One aspartate on a helix of the target, a helix-turn-helix domain-containing protein from Bacillaceae, sits surrounded by arginines and tyrosines from the starting nanobody.

Target sequence: MKEVTGKQLERLRNKEGWSKSDVARKLGIKTVSTYANWEYGIRQPDHEMLVKIADLYNVSTDFLLGREVEKSNLSLAFEDGGESLTPDEEEHLEAELKKYRELKKRFMSEKNRDNS

Starting nanobody: QVQLVESGGGSVQAGGSLRLSCAASGKTLSFRTLGWFRQAPGKEREGVAALNPRRGRAYYADSVKGRFTVSLDNAKNTVYLQMNSLKPEDTALYYCAAAYRGPGYSLFEDDYDYWGQGTQVTVSA

The predicted pose of the binder on its target:
């Protein structure tokens, strides 16, 4: 369990190309060894720090704790090393989904008008 | 091309309040992070507050925790900084900042790409 969180932290940091020092700085941690001990499984971040880490990487706390084994299908659909969608890509996909849902809603409305 | 325009600065006595606004030319939900920074005369620019617009949680410098609140109105593409219990030490030029990529929040200016021109806040004793 605790080693899982450490491995998730290392995986996320490596995906961003950040050093342990970079992550400690971004999280407001005074010493790098505090963060390093979390990656090594020697210590555990508390609940408040887990939320900060989740927000830093845009992941769930369940993912950090090893309780969530799947990422968003959109992130995985590209199969390019697991890169997340940028906000611009997310916005575009949301707009297309909205268009589709509006068309679907109109179709369902028209079907209801054609009752027997 | 993103434009950020701050407003709401001014002069106030210690203990007073001000609300700063930052209007974005594009959708605020498109940013990875939004932040407020300040630069006092003769000092380096420092992070004050940051938030990930899609997650909604805000992070603050220790010097302003409990006194400042950042909020977001996505319909108006505007981020706000409510400043309460102002002190003379809060006197500075305040900047709004944004980035599309990188960390989900940051109090460090090197993580931001777009900056406003700033709005002056002056707190008198």
């Amino acid at each position: 369990m605790k080693e899982v969180t450490g491995k998730q932290l290392e995986r996320l940091r490596n995906k961003e190309g950040w050093s342990k020092s970079d992550v400690a700085r971004k999280l407001g941690i005074k010493t790098v060894s505090t963060y390093a001990n979390w990656e090594y499984g020697i210590r555990q971040p508390d609940h408040e720090m887990l939320v900060k880490i989740a927000d830093l990487y845009n992941v769930s706390t369940d993912f950090l704790l090893g309780r969530e084994v799947e990422k968003s299908n959109l992130s995985l659909a590209f199969e390019d090393g697991g890169e997340s969608l940028t906000p611009d890509e997310e916005e575009h996909l949301e707009a297309e989904l909205k268009k589709y849902r509006e068309l679907k809603k109109r179709f369902m409305s028209e079907k209801n008008r054609d009752n027997s | 091309q993103v434009q950020l325009v701050e407003s709401g600065g001014g002069s106030v006595q210690a203990g007073g309040s001000l609300r700063l606004s930052c209007a974005a030319s594009g959708k605020t939900l498109s940013f990875r992070t939004l932040g407020w920074f300040r630069q006092a005369p003769g000092k380096e620019r420092e992070g004050v507050a940051a938030l990930n617009p899609r997650r909604g949680r805000a992070y603050y410098a220790d010097s302003v925790k409990g006194r400042f609140t950042v909020s977001l109105d996505n319909a108006k593409n505007t981020v706000y900084l409510q400043m309460n219990s102002l002190k003379p030490e809060d006197t500075a030029l305040y900047y709004c900042a944004a980035a599309y990529r990188g960390p989900g929040y940051s109090l460090f200016e090197d993580d931001y790409d777009y900056w406003g021109q700033g709005t002056q806040v002056t707190v008198s004793a």

The structures and binding effects described here may be believable, but all are computed rather than measured. Residues are numbered sequentially along each chain, without an antibody numbering scheme.

That aspartate is the target's D55. The binder's CDR2 loop meets it and nearby V51, K52 and N58, while CDR3 also reaches the target's W18, L56, R25 and K26. Each mutation is made in the working design, the best nanobody so far.

## Design 1: D110E

What does lengthening a CDR3 aspartate with D110E do?

Prediction: Binding is improved. The binder's D110 has no steady partner, whereas E110 forms a salt bridge with the target's R25. The extra methylene probably brings the negative charge within reach. D110E joins the working design.

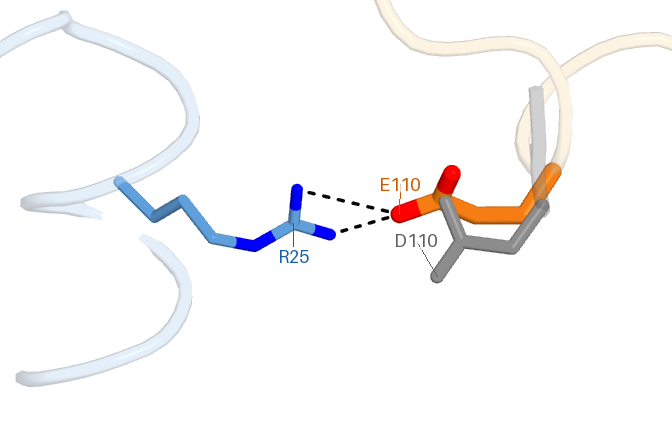
D110E beside target R25, with the old side chain gray, the new one orange and the target blue. Throughout, dashed lines are the polar contacts of just the one model drawn; the text goes by what most predictions agree on, which may be fewer bonds.

## Design 2: Y59T

Can threonine stand in for a CDR2 tyrosine in Y59T?

Prediction: Binding is greatly reduced. The binder's Y59 rests against target K52 and D55 and hydrogen-bonds to D55, but the variant has no reliable pose. Threonine has a hydroxyl too, though it is probably too short to do the same job. Y59 stays.

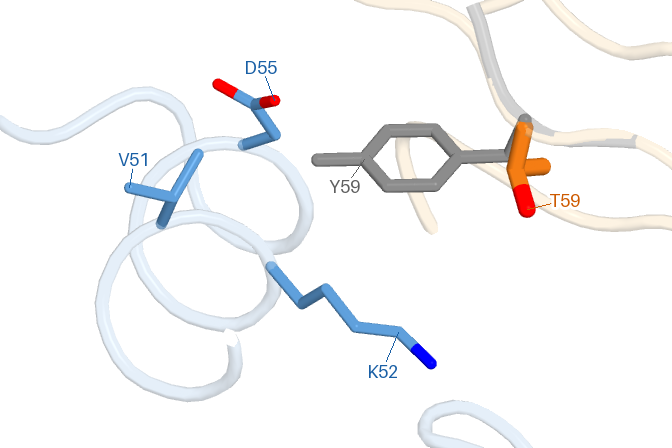
Y59T laid onto the earlier pose, with target V51, K52 and D55.

## Design 3: R101T

How does R101T, which shortens and neutralizes a CDR3 side chain, fare?

Prediction: This mutation reduces binding. The binder's R101 lies against target E83, while threonine finds no lasting contact and the pose moves. The working design keeps arginine.

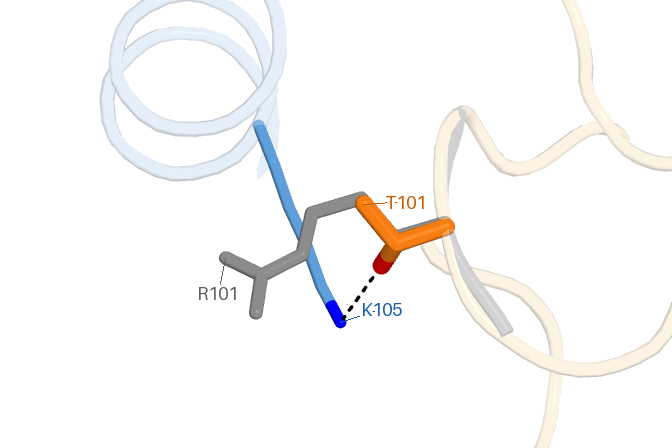
R101T near target K105, with the old binder laid onto the new pose.

## Design 4: R101N

What about an amide at the same position, R101N?

Prediction: Binding is again reduced. Asparagine also gives up the contact with target E83, and is not kept. Together, the two replacements suggest that arginine's reach, its charge or both are useful beside this acidic residue.

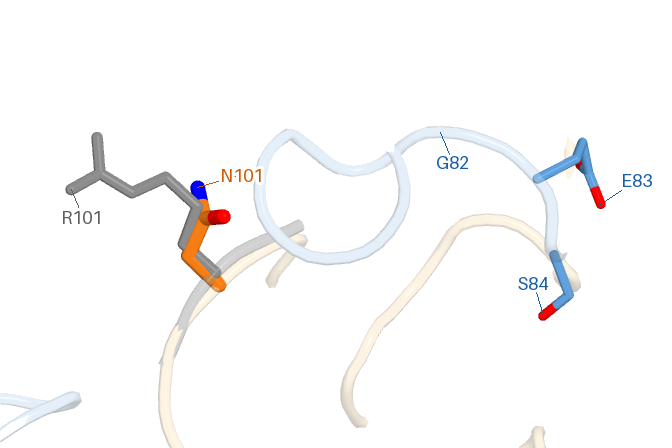
R101N with target G82, E83 and S84.

## Design 5: D113S

Does removing a negative charge from CDR3 with D113S matter?

Prediction: The result is improved binding. Neither aspartate nor serine touches the target steadily, so the contacts do not explain the gain. The working design becomes D110E+D113S.

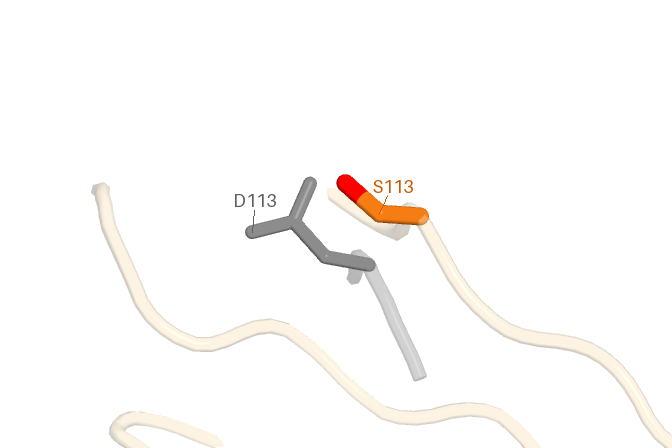
D113S, with no target residue close enough to draw.

## Design 6: R57S

What happens when R57S puts a small polar residue in CDR2?

Prediction: Binding is reduced. The binder's R57 leans on target V51 and forms a salt bridge with D55, whereas serine offers only a hydrogen bond to D55.

The nanobody also repositions. Its N52 gains a hydrogen bond to the target's D55 backbone and its Y105 meets target K52, but its S30, R32 and R54 lose contacts with target D88, L85 and P87, respectively. The gains apparently fall short of the losses, and R57 remains.

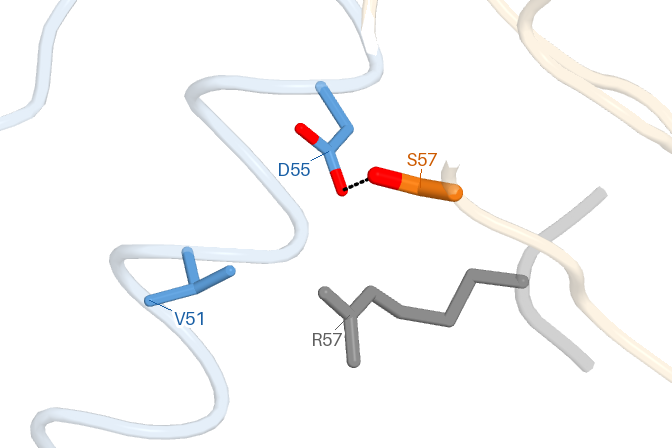
R57S with target V51 and D55.

## Design 7: N52D

How does N52D, an amide-to-acid swap in CDR2, turn out?

Prediction: Binding is sharply reduced. The binder's N52 hydrogen-bonds to target N58, and with aspartate the complex cannot be modelled with confidence. Although similar in shape, aspartate lacks the amide's hydrogen-bond donor and may be repelled by target D55. Asparagine is retained.

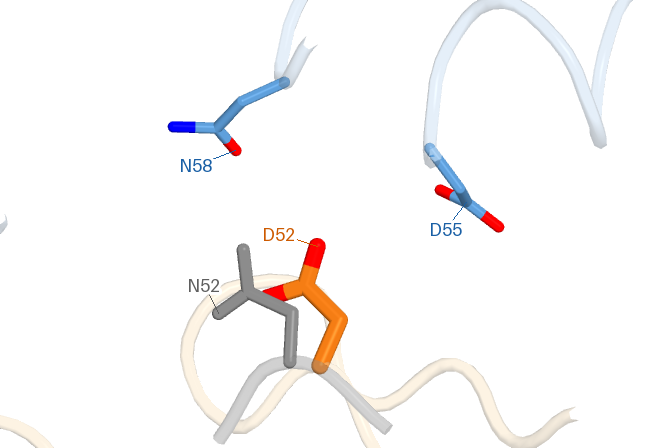
N52D laid onto the earlier pose, with target D55 and N58.

## Design 8: P103K

What comes of trading a CDR3 proline for lysine, P103K?

Prediction: A large reduction in binding follows. The binder's P103 nestles against target W18 and L56, while the lysine variant finds no convincing placement. A charged side chain probably suits this hydrophobic patch poorly, and losing proline may loosen the loop. P103 stays.

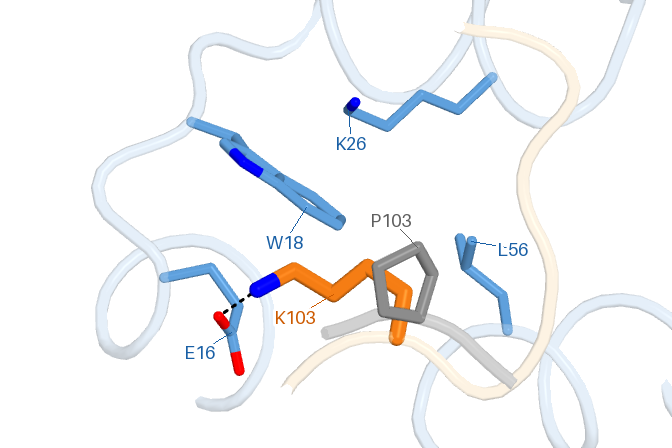
P103K with target E16, W18, K26 and L56.

## Design 9: Y59L

Can hydrophobic leucine replace the CDR2 tyrosine in Y59L?

Prediction: Binding is greatly reduced. Tyrosine's packing against target K52 and D55, and its hydrogen bond to D55, give way to an uncertain pose. Since neither threonine nor leucine substitutes, the position may need ring and hydroxyl together. The mutation is dropped.

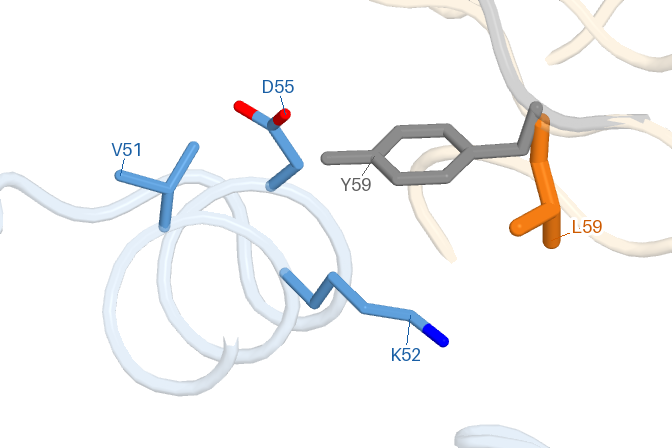
Y59L laid onto the earlier pose, with target V51, K52 and D55.

## Design 10: Y105F

What if Y105F removes the hydroxyl from a CDR3 tyrosine?

Prediction: This improves binding. In the working design, Y105 packs against target D55 and L56. Phenylalanine keeps both and adds target K52, which suggests that the ring does the useful work and settles better without the hydroxyl. The working design is now D110E+D113S+Y105F.

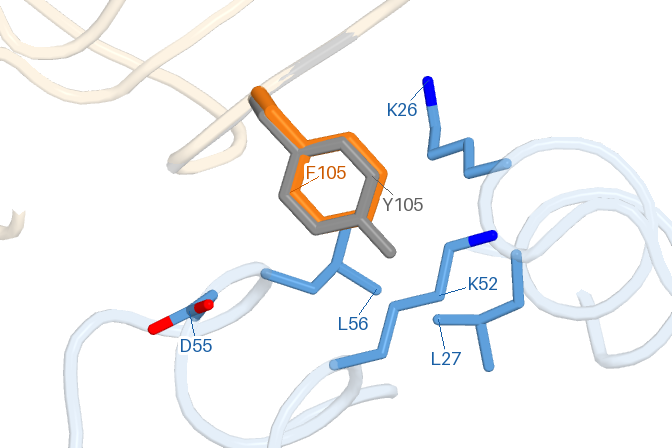
Y105F with target K26, L27, K52, D55 and L56, the old binder laid onto the new pose.

## Design 11: R55L

How does R55L, a change from charged to hydrophobic in CDR2, play out?

Prediction: Binding is reduced. The binder's R55 forms a salt bridge with target D55, packs against D55 and N58, and hydrogen-bonds to N58 and the backbones of A54 and V59. Leucine retains only the packing on D55. Losing that polar network is the likely cost, and arginine stays.

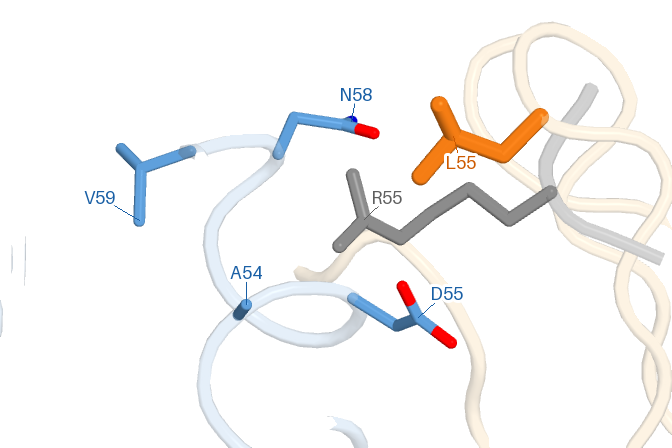
R55L with target A54, D55, N58 and V59.

## Design 12: Y59L with F105 present

What does Y59L do in the updated working design?

Prediction: Once more, binding is greatly reduced. The binder's Y59 still lies against target K52 and D55 and hydrogen-bonds to D55, and leucine again yields no dependable pose. The CDR3 change does not appear to ease the need for this tyrosine, which is kept.

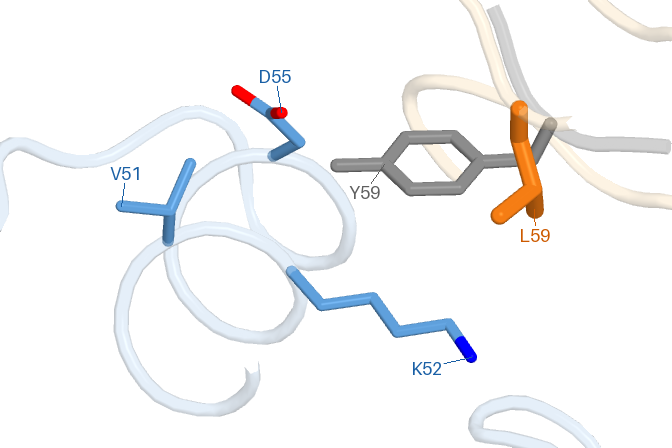
Y59L with target V51, K52 and D55.

## Design 13: F108L

Does exchanging a CDR3 ring for a branched side chain, F108L, make a difference?

Prediction: Binding is essentially unchanged. The binder's F108 rests on target R25, and leucine touches both R25 and K26. As the pose moves, binder R54 gains a salt bridge with target E94 and binder P103 meets target K26. The ring seems dispensable, but the added contacts bring no clear benefit, so F108 remains.

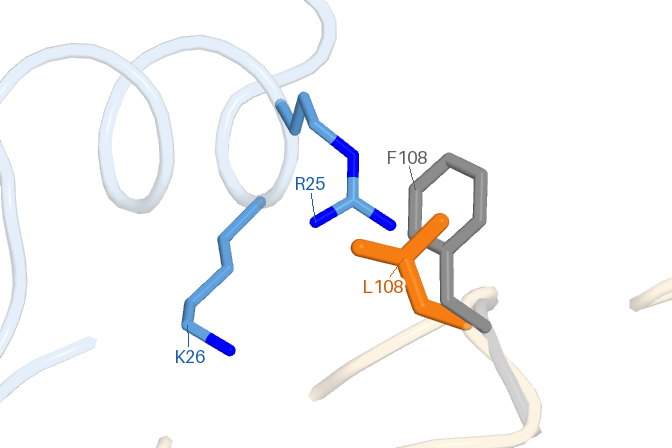
F108L with target R25 and K26, the old binder laid onto the new pose.

## Design 14: R57Y

What does placing an aromatic ring in CDR2 through R57Y do?

Prediction: It reduces binding severely. The binder's R57 packs against target V51 and pairs with the charge of D55, whereas tyrosine only grazes D55. Both serine and tyrosine forfeit the salt bridge, and the bulky ring may also be harder to accommodate. R57 stays.

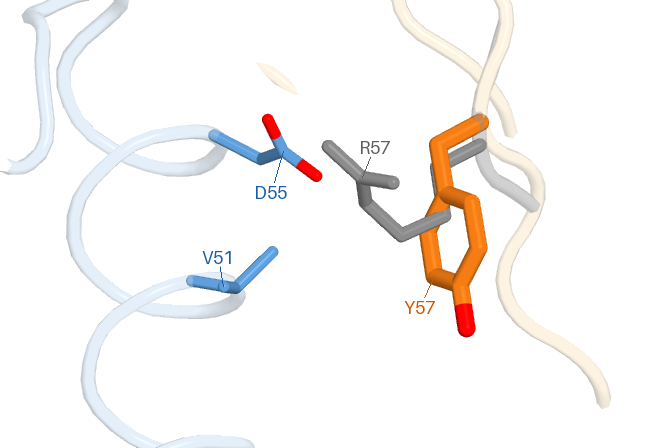
R57Y with target V51 and D55.

## Design 15: Y100L

How does CDR3 respond to Y100L?

Prediction: Binding is about the same. Neither side chain holds a steady target contact. Elsewhere, binder N52 and R55 gain hydrogen bonds to the target backbone at D55 and N58, respectively, and R55 packs against target V59. These bring no clear advantage, and the mutation is left out.

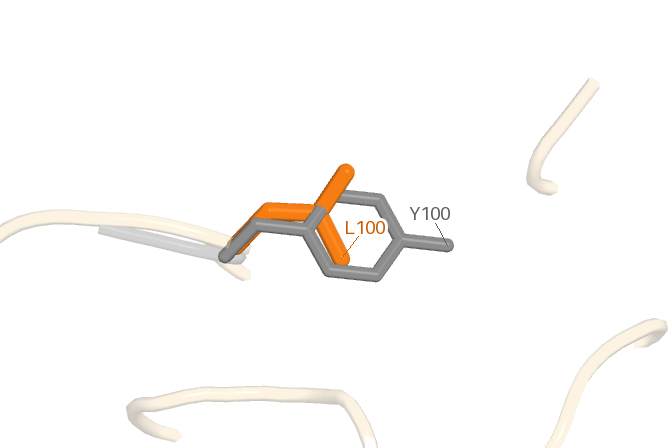
Y100L, with the old binder laid onto the new pose and no target residue near enough to draw.

## Design 16: Y100F

And if Y100F keeps the ring but drops the hydroxyl?

Prediction: This leaves binding roughly unchanged. Unlike tyrosine, phenylalanine contacts target T86, while binder R32 and R101 pick up target P87 and E83, respectively. The position seems tolerant of both replacements, and Y100 is retained.

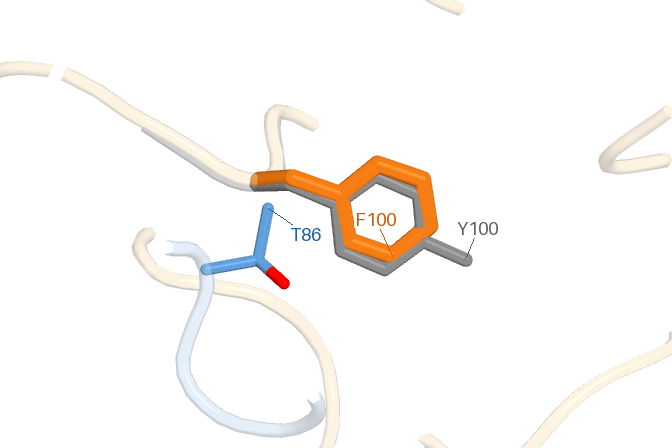
Y100F with target T86, the old binder laid onto the new pose.

## Design 17: R32I

What follows from swapping a CDR1 arginine for isoleucine, R32I?

Prediction: Binding is effectively unchanged. The binder's R32 lies against target N58, which isoleucine merely brushes in a shifted pose. That contact appears to contribute little. The working design keeps R32.

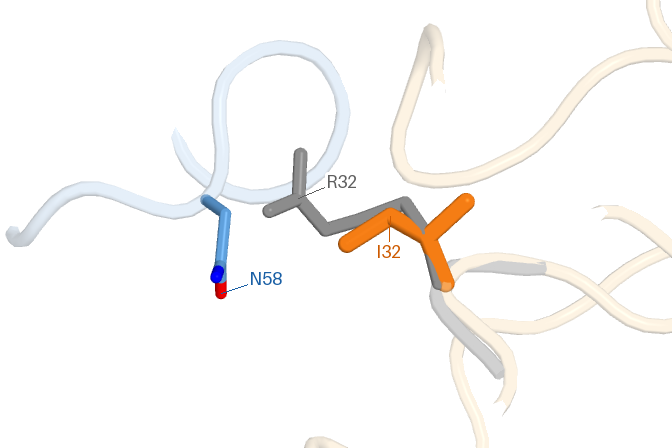
R32I with target N58.

## What this target wants

The best design overall is Y105F+D110E+D113S. Its predicted binding is greatly improved over the start, and its interface is modelled with confidence.

Final nanobody: QVQLVESGGGSVQAGGSLRLSCAASGKTLSFRTLGWFRQAPGKEREGVAALNPRRGRAYYADSVKGRFTVSLDNAKNTVYLQMNSLKPEDTALYYCAAAYRGPGFSLFEEDYSYWGQGTQVTVSA

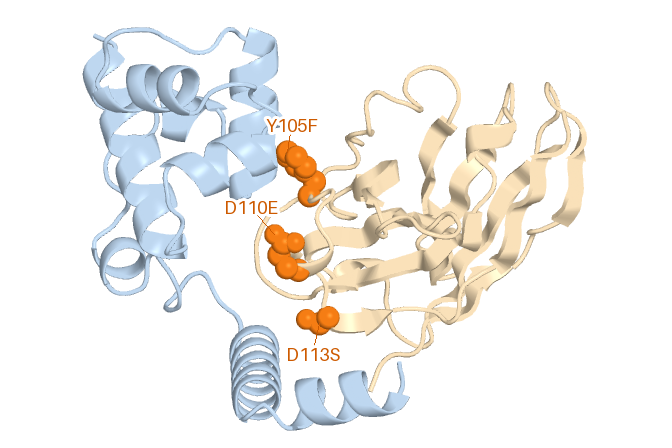
The final complex, with the target pale blue, the binder pale orange and the side chains of Y105F+D110E+D113S as orange spheres.

The predictions favor a binder that surrounds target D55 and N58 with positive charges and hydrogen-bond donors. In CDR2, that means arginines at 55 and 57, a neutral amide at 52 and tyrosine at 59.

In CDR3, they favor hydrophobic packing around target L56. Binder P103 covers it along with target W18, G104 makes a backbone hydrogen bond to it, and F105 spans it and target K52 and D55. Acidic side chains suit the basic patch, where binder E110 pairs with target R25 and binder D111 with target K26, although G104 and D111 are never varied. Arginine is preferred at binder position 101 despite having no steady contact in the final model, and serine is preferred at 113 for reasons the contacts do not reveal.

Binder positions 32, 100 and 108 tolerate the replacements tried. The changes to avoid, on these predictions, are adding an acid at binder position 52, putting lysine in place of P103, exchanging Y59 for a smaller nonaromatic residue, and removing either arginine that pairs with the target's D55.